The target is a 2Fe-2S ferredoxin-type domain-containing protein from Zavarzinia.

Target sequence: MAFRVKLPQFEVEIEVPRGMTILDAALDEDLDYPFFCRGGTCGRCKSVLVSGAVDLKPYAGFALTEREAAAGLILACRALPQADCEVTFLDAPATPG

Starting nanobody, numbered sequentially along the chain: QVQLQESGGGLVQPGGSLRLSCAASGFTFGEYVMSWVRQAPGEGREWVSDISEDGDLTFYADSVKGRFTIARDNVKNTLYLLMDSLKSDDTAVYYCARRDVERRGRRYTMYMHWGQGTQVTVSS

The two are predicted to dock like this:
Amino acid sequence: MAFRVKLPQFEVEIEVPRGMTILDAALDEDLDYPFFCRGGTCGRCKSVLVSGAVDLKPYAGFALTEREAAAGLILACRALPQADCEVTFLDAPATPG
Amino acid sequence: QVQLQESGGGLVQPGGSLRLSCAASGFTFGEYVMSWVRQAPGEGREWVSDISEDGDLTFYADSVKGRFTIARDNVKNTLYLLMDSLKSDDTAVYYCARRDVERRGRRYTMYMHWGQGTQVTVSS
Repeated sequence: MAFRVKLPQFEVEIEVPRGMTILDAALDEDLDYPFFCRGGTCGRCKSVLVSGAVDLKPYAGFALTEREAAAGLILACRALPQADCEVTFLDAPATPG
Repeated sequence: QVQLQESGGGLVQPGGSLRLSCAASGFTFGEYVMSWVRQAPGEGREWVSDISEDGDLTFYADSVKGRFTIARDNVKNTLYLLMDSLKSDDTAVYYCARRDVERRGRRYTMYMHWGQGTQVTVSS
């Protein structure tokens, strides 16, 4: 079973199979989704989960803080959809503090 | 019964400014992350900005960063969006939303309670 993930910044919906992260599915579609590490340690794939449900694979707390997670931010490289979702990346440069 | 009432929309010239307000009732306002989302004619919804419960943490879409400011007043239970340097691309219905995060182990379920929206038109 796959879920539909709406990516308004690319004006598409992509299908994300169960067990695949949103980032990997976007890269498979040749979308220019921001990333660096793909492992949840850098924060470059940080995104707003506008709606839907995801399971988050393990990630580093400095890549996504508890306050950010409580605010609805996810890391696309760690996010496994559990329902149809809408996701918007922040594309913020890595800036300390 | 969550209630969100937006106001402050209108017709403005390019380069102009508007302040949107959202009056919240039916829940403890200061315990929730709040959002602004917009929908332009013929397009899907576009996330604009989030603000944390206490107001200290804000996030903006790149398209509005540096021009829009999200703010909240937890005494008056009101969310604001201050819009400067408006462009025609900002024409949209703007919605106030309360973010609900349900956590069950590692699963995050996100949904929003939406207001009715207020029209912003940047003409010419």

Every structure and outcome here came from comparing computer predictions of the interface, and none was measured.

## Trial 1: D54N

When we introduced D54N into the binder's CDR2, what we saw was steady predicted binding. The aspartate had formed a salt bridge with the target's R67, while the neutral asparagine found no lasting partner. That charge pair apparently contributed little, and the starting design remained our reference, the best so far.

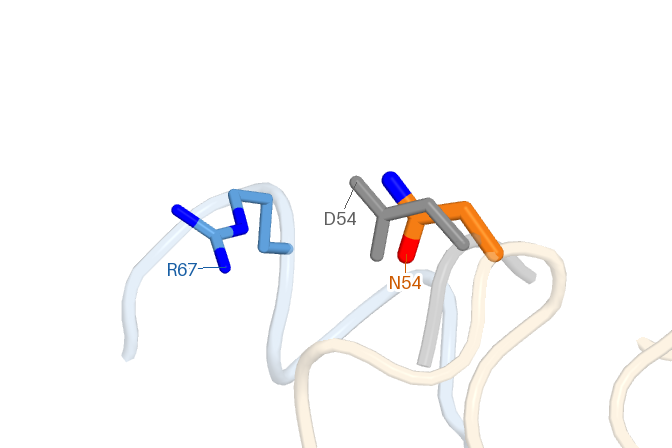
D54N is shown beside target R67, with the old side chain in gray, the new one in orange and the target in blue. Each close-up shows one of several predicted models, with close polar atoms joined by dashes; a bond that most other predictions lack is treated as absent in the text.

## Trial 2: T109S

The T109S mutation, in CDR3, was predicted to leave this binder just as able to bind the target. Threonine had rested against target A53. Serine, a methyl group smaller, only grazed target G52 and A53, and binder R107 lost its contact with target Q82. The methyl seemed dispensable, and we kept the reference.

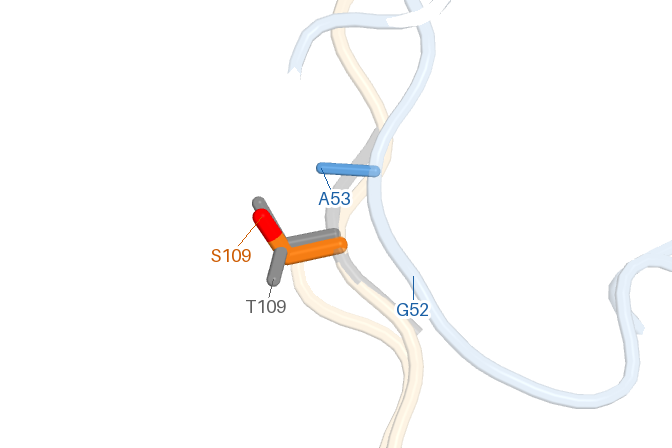
T109S is shown with target G52 and A53.

## Trial 3: M110I

Let's talk about M110I, also in CDR3. It helped predicted binding and became part of the reference. Like methionine, isoleucine lay against target L49 and S51 and made a main-chain hydrogen bond with target G52. It gave up the contact with target G72, which binder V101 picked up, while binder M112 eased away from target V50. A shorter, branched side chain has less flexibility to lose on binding, which may explain the gain.

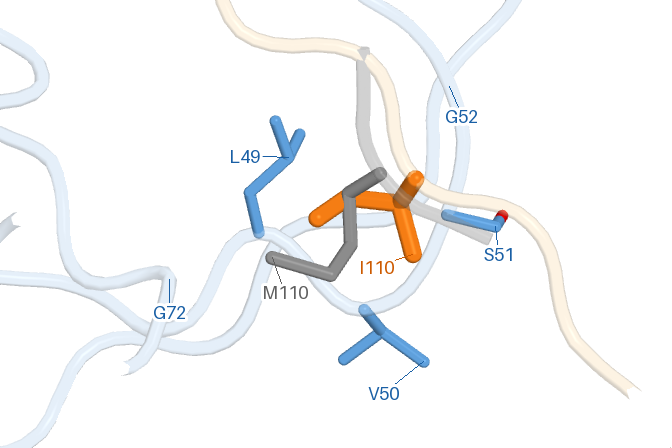
M110I appears among target L49, V50, S51, G52 and G72.

## Trial 4: I110Y

The I110Y variant was expected to show far weaker binding than the reference. Isoleucine had fitted against target L49 and S51, with its backbone bonded to target G52. With tyrosine, the binder could not be placed reliably, so there were no new contacts to interpret. Perhaps the ring was too bulky for a place where the backbones ran so close. Isoleucine stayed.

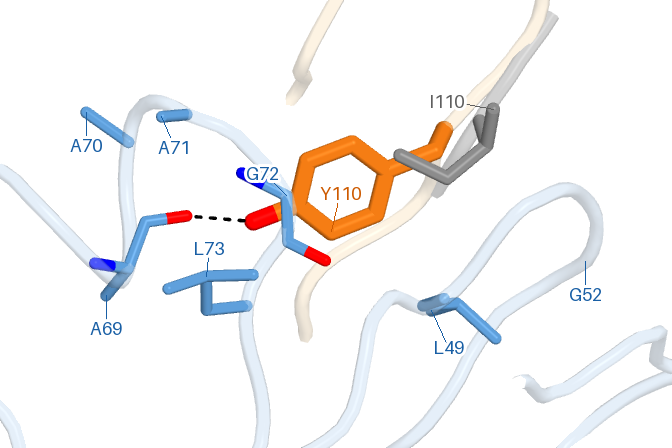
I110Y is drawn with target L49, G52 and the stretch from A69 to L73.

## Trial 5: M112Y

In silico, M112Y raised affinity for the target. Near the end of CDR3, methionine had been only brushing target V50. Tyrosine settled against that valine and hydrogen-bonded to its backbone, and binder V101 gained contact with target A70. Tyrosine offers both a broad nonpolar face and a hydroxyl, a combination that plausibly suited a hydrophobic residue with an accessible backbone. We carried it forward alongside I110.

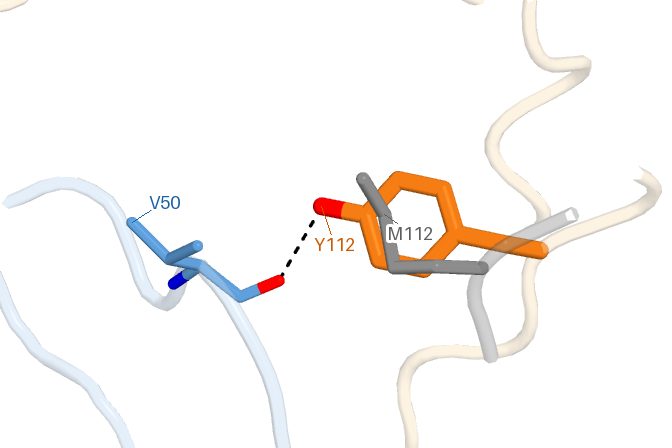
M112Y is shown next to target V50.

## Trial 6: I110H

Per the model, I110H lowered affinity sharply. Histidine kept the contact with target L49 and the main-chain bond to G52, traded S51 for G72, and even added a hydrogen bond to the L49 backbone. Elsewhere, binder R99 gained contact with target V50 but lost its bond to the G72 backbone, and binder R103 left target A70. Taken with tyrosine, this suggested that a rigid, polar ring fitted poorly here. The reference stood.

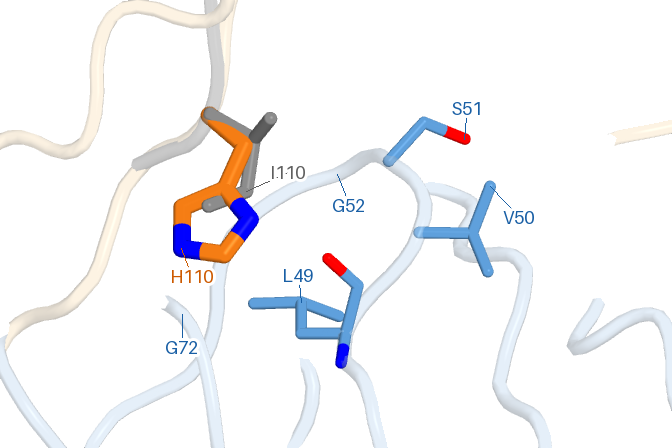
I110H appears with target L49, V50, S51, G52 and G72.

## Trial 7: Y108P

When we introduced Y108P into CDR3, we saw looser predicted binding. Tyrosine had leaned on target L56 and A69. Proline touched target L49, V54 and L56 instead and preserved the main-chain bond with V54. However, binder V101 and R103 both lost contact with target A70, and R103 lost its salt bridge to target E66. Proline's constrained backbone may have shifted the loop away from that helix, and we did not keep it.

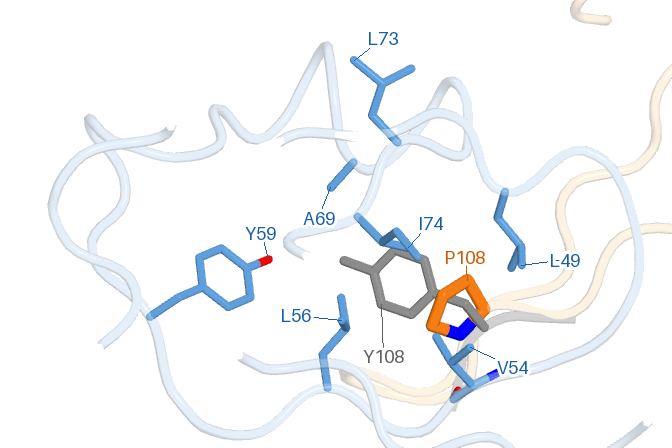
Y108P is shown with target residues including L49, V54, L56 and A69.

## Trial 8: E53M

The E53M mutation, in CDR2, left the modelled binder about as able to bind the target as before. Glutamate had only skimmed target A70, and methionine did the same. With so little contact, swapping a charge for a hydrophobic chain probably had little to act on. The reference was unchanged.

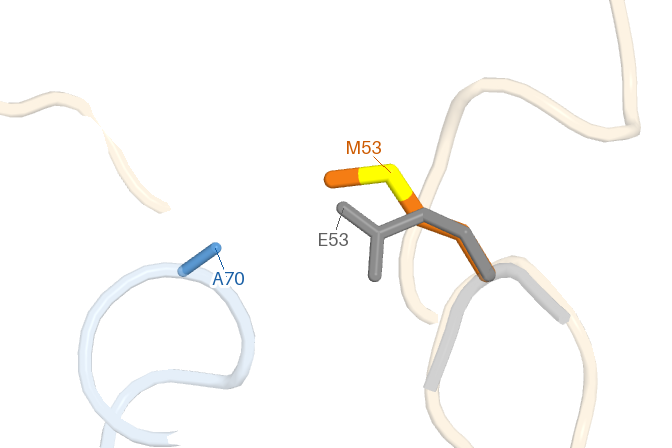
E53M is drawn beside target A70.

## Trial 9: Y108V

Now let's talk about Y108V. It helped computed binding and joined I110 and Y112 in the reference. Valine kept the main-chain bond with target V54 and the contact with L56, while exchanging A69 for L49. Binder R106 gained a salt bridge with target D55, although framework W47 lost touch with target T88.

Proline had reached target L49 too, so that contact alone was unlikely to be the explanation. Valine favors an extended backbone, which may have suited pairing with the target's strand while leaving the helix contacts intact.

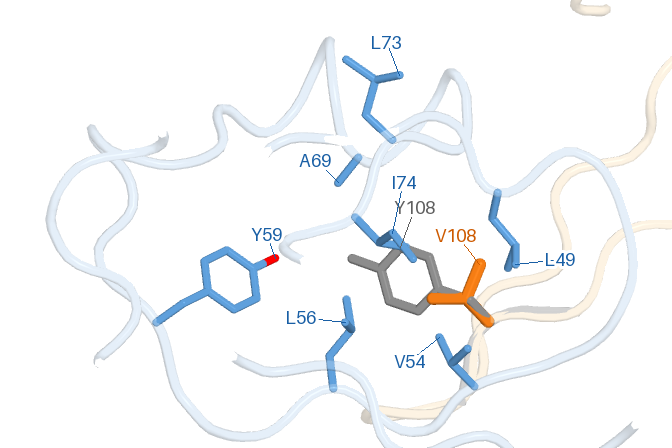
Y108V appears among target residues including L49, V54, L56 and A69.

## Trial 10: R99N

The R99N variant, altered in CDR3, was expected to bind far more weakly than the reference. Arginine had hydrogen-bonded to the target backbone at L49, V50, A71 and G72. With asparagine, no trustworthy arrangement of the complex emerged. Presumably its short amide could not bridge those separate stretches as arginine's long chain and broad guanidinium group had. We retained R99.

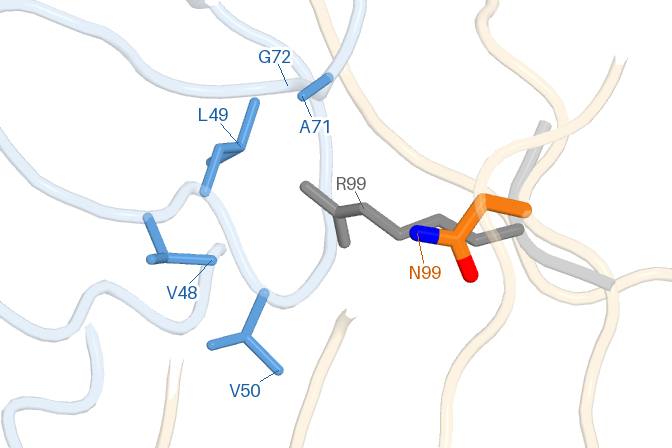
The R99N variant is laid onto the earlier design's pose, with target V48, L49, V50, A71 and G72.

## Trial 11: F59V

In silico, F59V did not appreciably alter affinity. This CDR2 phenylalanine had covered a hydrophobic patch formed by target V48, L73 and L90. Valine no longer reached L73 but still met V48 and L90, so a smaller nonpolar side chain seemed sufficient. With no clear gain, the reference kept phenylalanine.

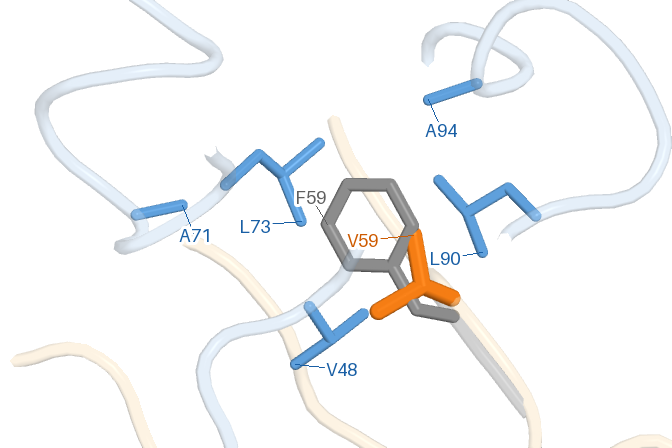
F59V is shown with target residues including V48, L73 and L90.

## Trial 12: R107H

Per the model, R107H in CDR3 left affinity about where it was. Histidine still lay against target D55 and Q82, with a hydrogen bond to D55 replacing arginine's salt bridge. Binder R106 gave up its own salt bridge to target D55 and instead touched target L56 and bonded to its backbone, while binder W47 regained target T88. These exchanges may have balanced out, and R107 stayed.

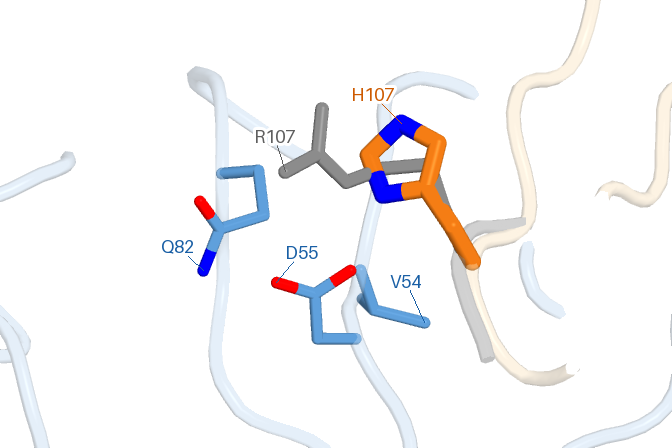
R107H is drawn with target V54, D55 and Q82.

## Trial 13: D56E

When we introduced D56E into CDR2, predicted binding held steady. Aspartate had made a salt bridge with target R67. The longer glutamate carried the same charge but simply rested against that arginine, and binder W47 picked up target T88. Precise charge pairing seemed unimportant here, and we stayed with the reference.

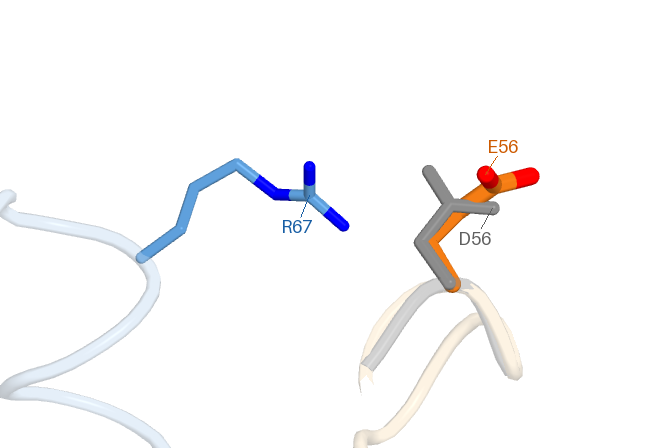
D56E appears next to target R67.

## Trial 14: D56G

The D56G variant was predicted to be just as able to bind the target as the reference. Removing the side chain replaced the salt bridge to target R67 with only a glancing contact. Salt bridges often repay little more than the cost of shedding water, which could explain why both glutamate and glycine were tolerated. The binder kept D56.

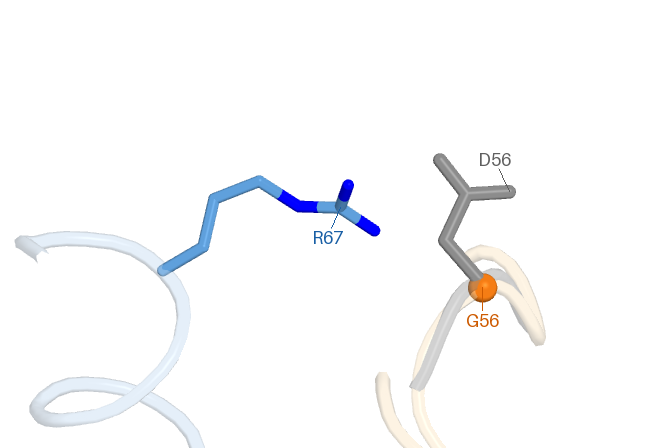
D56G is shown beside target R67.

## Trial 15: V101H

Let's turn to V101H, in CDR3. It hurt predicted binding. Valine had nestled against target A70, A71 and G72, while histidine touched A71 and G72 and hydrogen-bonded to the A70 backbone. Binder F59 also reached target A71. But binder R99 lost its bonds to target A71 and G72, and binder R103 lost its salt bridge with target E66. The larger ring may have disturbed its neighbors more than its new bond was worth, so valine remained.

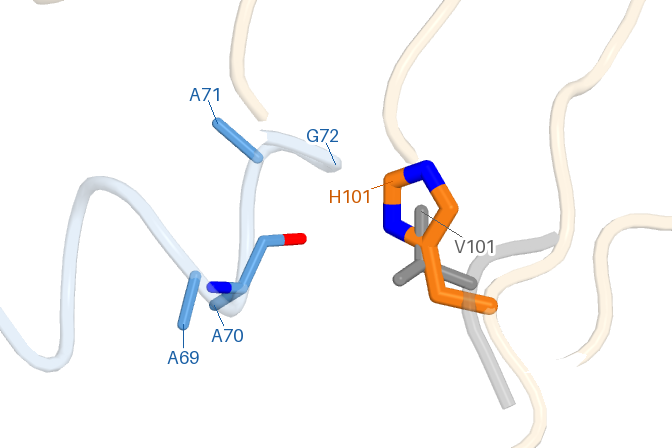
V101H is drawn with target A69, A70, A71 and G72.

## Trial 16: F59K

The F59K variant was expected to show much weaker binding than the reference. Lysine touched the same target residues as phenylalanine: V48, L73 and L90. Meanwhile, binder L57 lost contact with target R67, and binder R106 left its salt bridge with target D55 to lie against target L56 and P58. Since valine had been tolerated here, the likely problem was placing a charge on a hydrophobic patch. We kept F59.

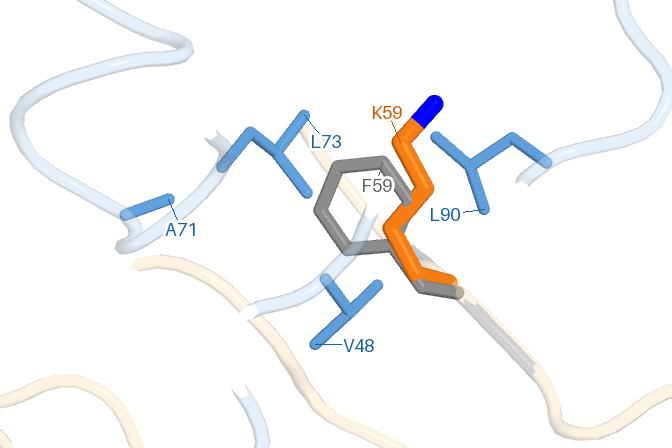
F59K appears with target V48, A71, L73 and L90.

## The overall best design

The best design of the series combined M110I, M112Y and Y108V. Its predicted binding was far better than that of the starting nanobody, and its interface was modelled with confidence.

Final sequence: QVQLQESGGGLVQPGGSLRLSCAASGFTFGEYVMSWVRQAPGEGREWVSDISEDGDLTFYADSVKGRFTIARDNVKNTLYLLMDSLKSDDTAVYYCARRDVERRGRRVTIYYHWGQGTQVTVSS

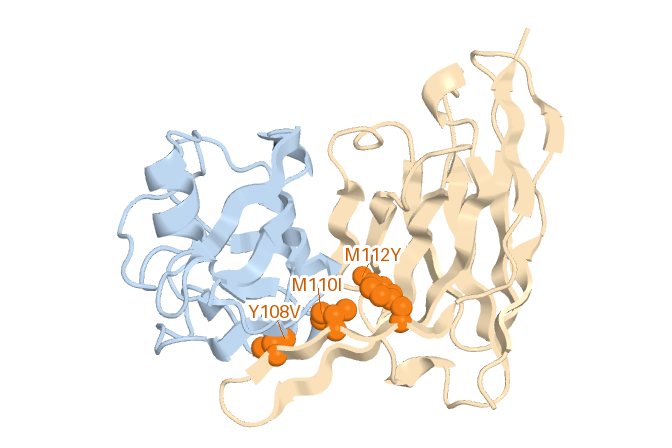
The whole final complex is shown with the target in pale blue, the binder in pale orange and the side chains of binder V108, I110 and Y112 as orange spheres.

So what did this target want from a binder? The predictions favored a CDR3 whose backbone paired with target G52, V54 and L56, with compact, branched hydrophobic residues at binder positions 108 and 110 against target L49. They favored arginine at binder 99 to bridge the target's backbone, valine at 101 beside the end of the target's helix, and tyrosine at 112 against target V50. At binder 59, either phenylalanine or valine served to cover target V48 and L90.

The predictions were largely indifferent to the mutations tried at binder positions 53, 54, 56, 107 and 109, even when a salt bridge disappeared. They argued against proline at 108 and histidine at 101, and most strongly against polar rings at 110, a short amide at 99 and a positive charge at 59.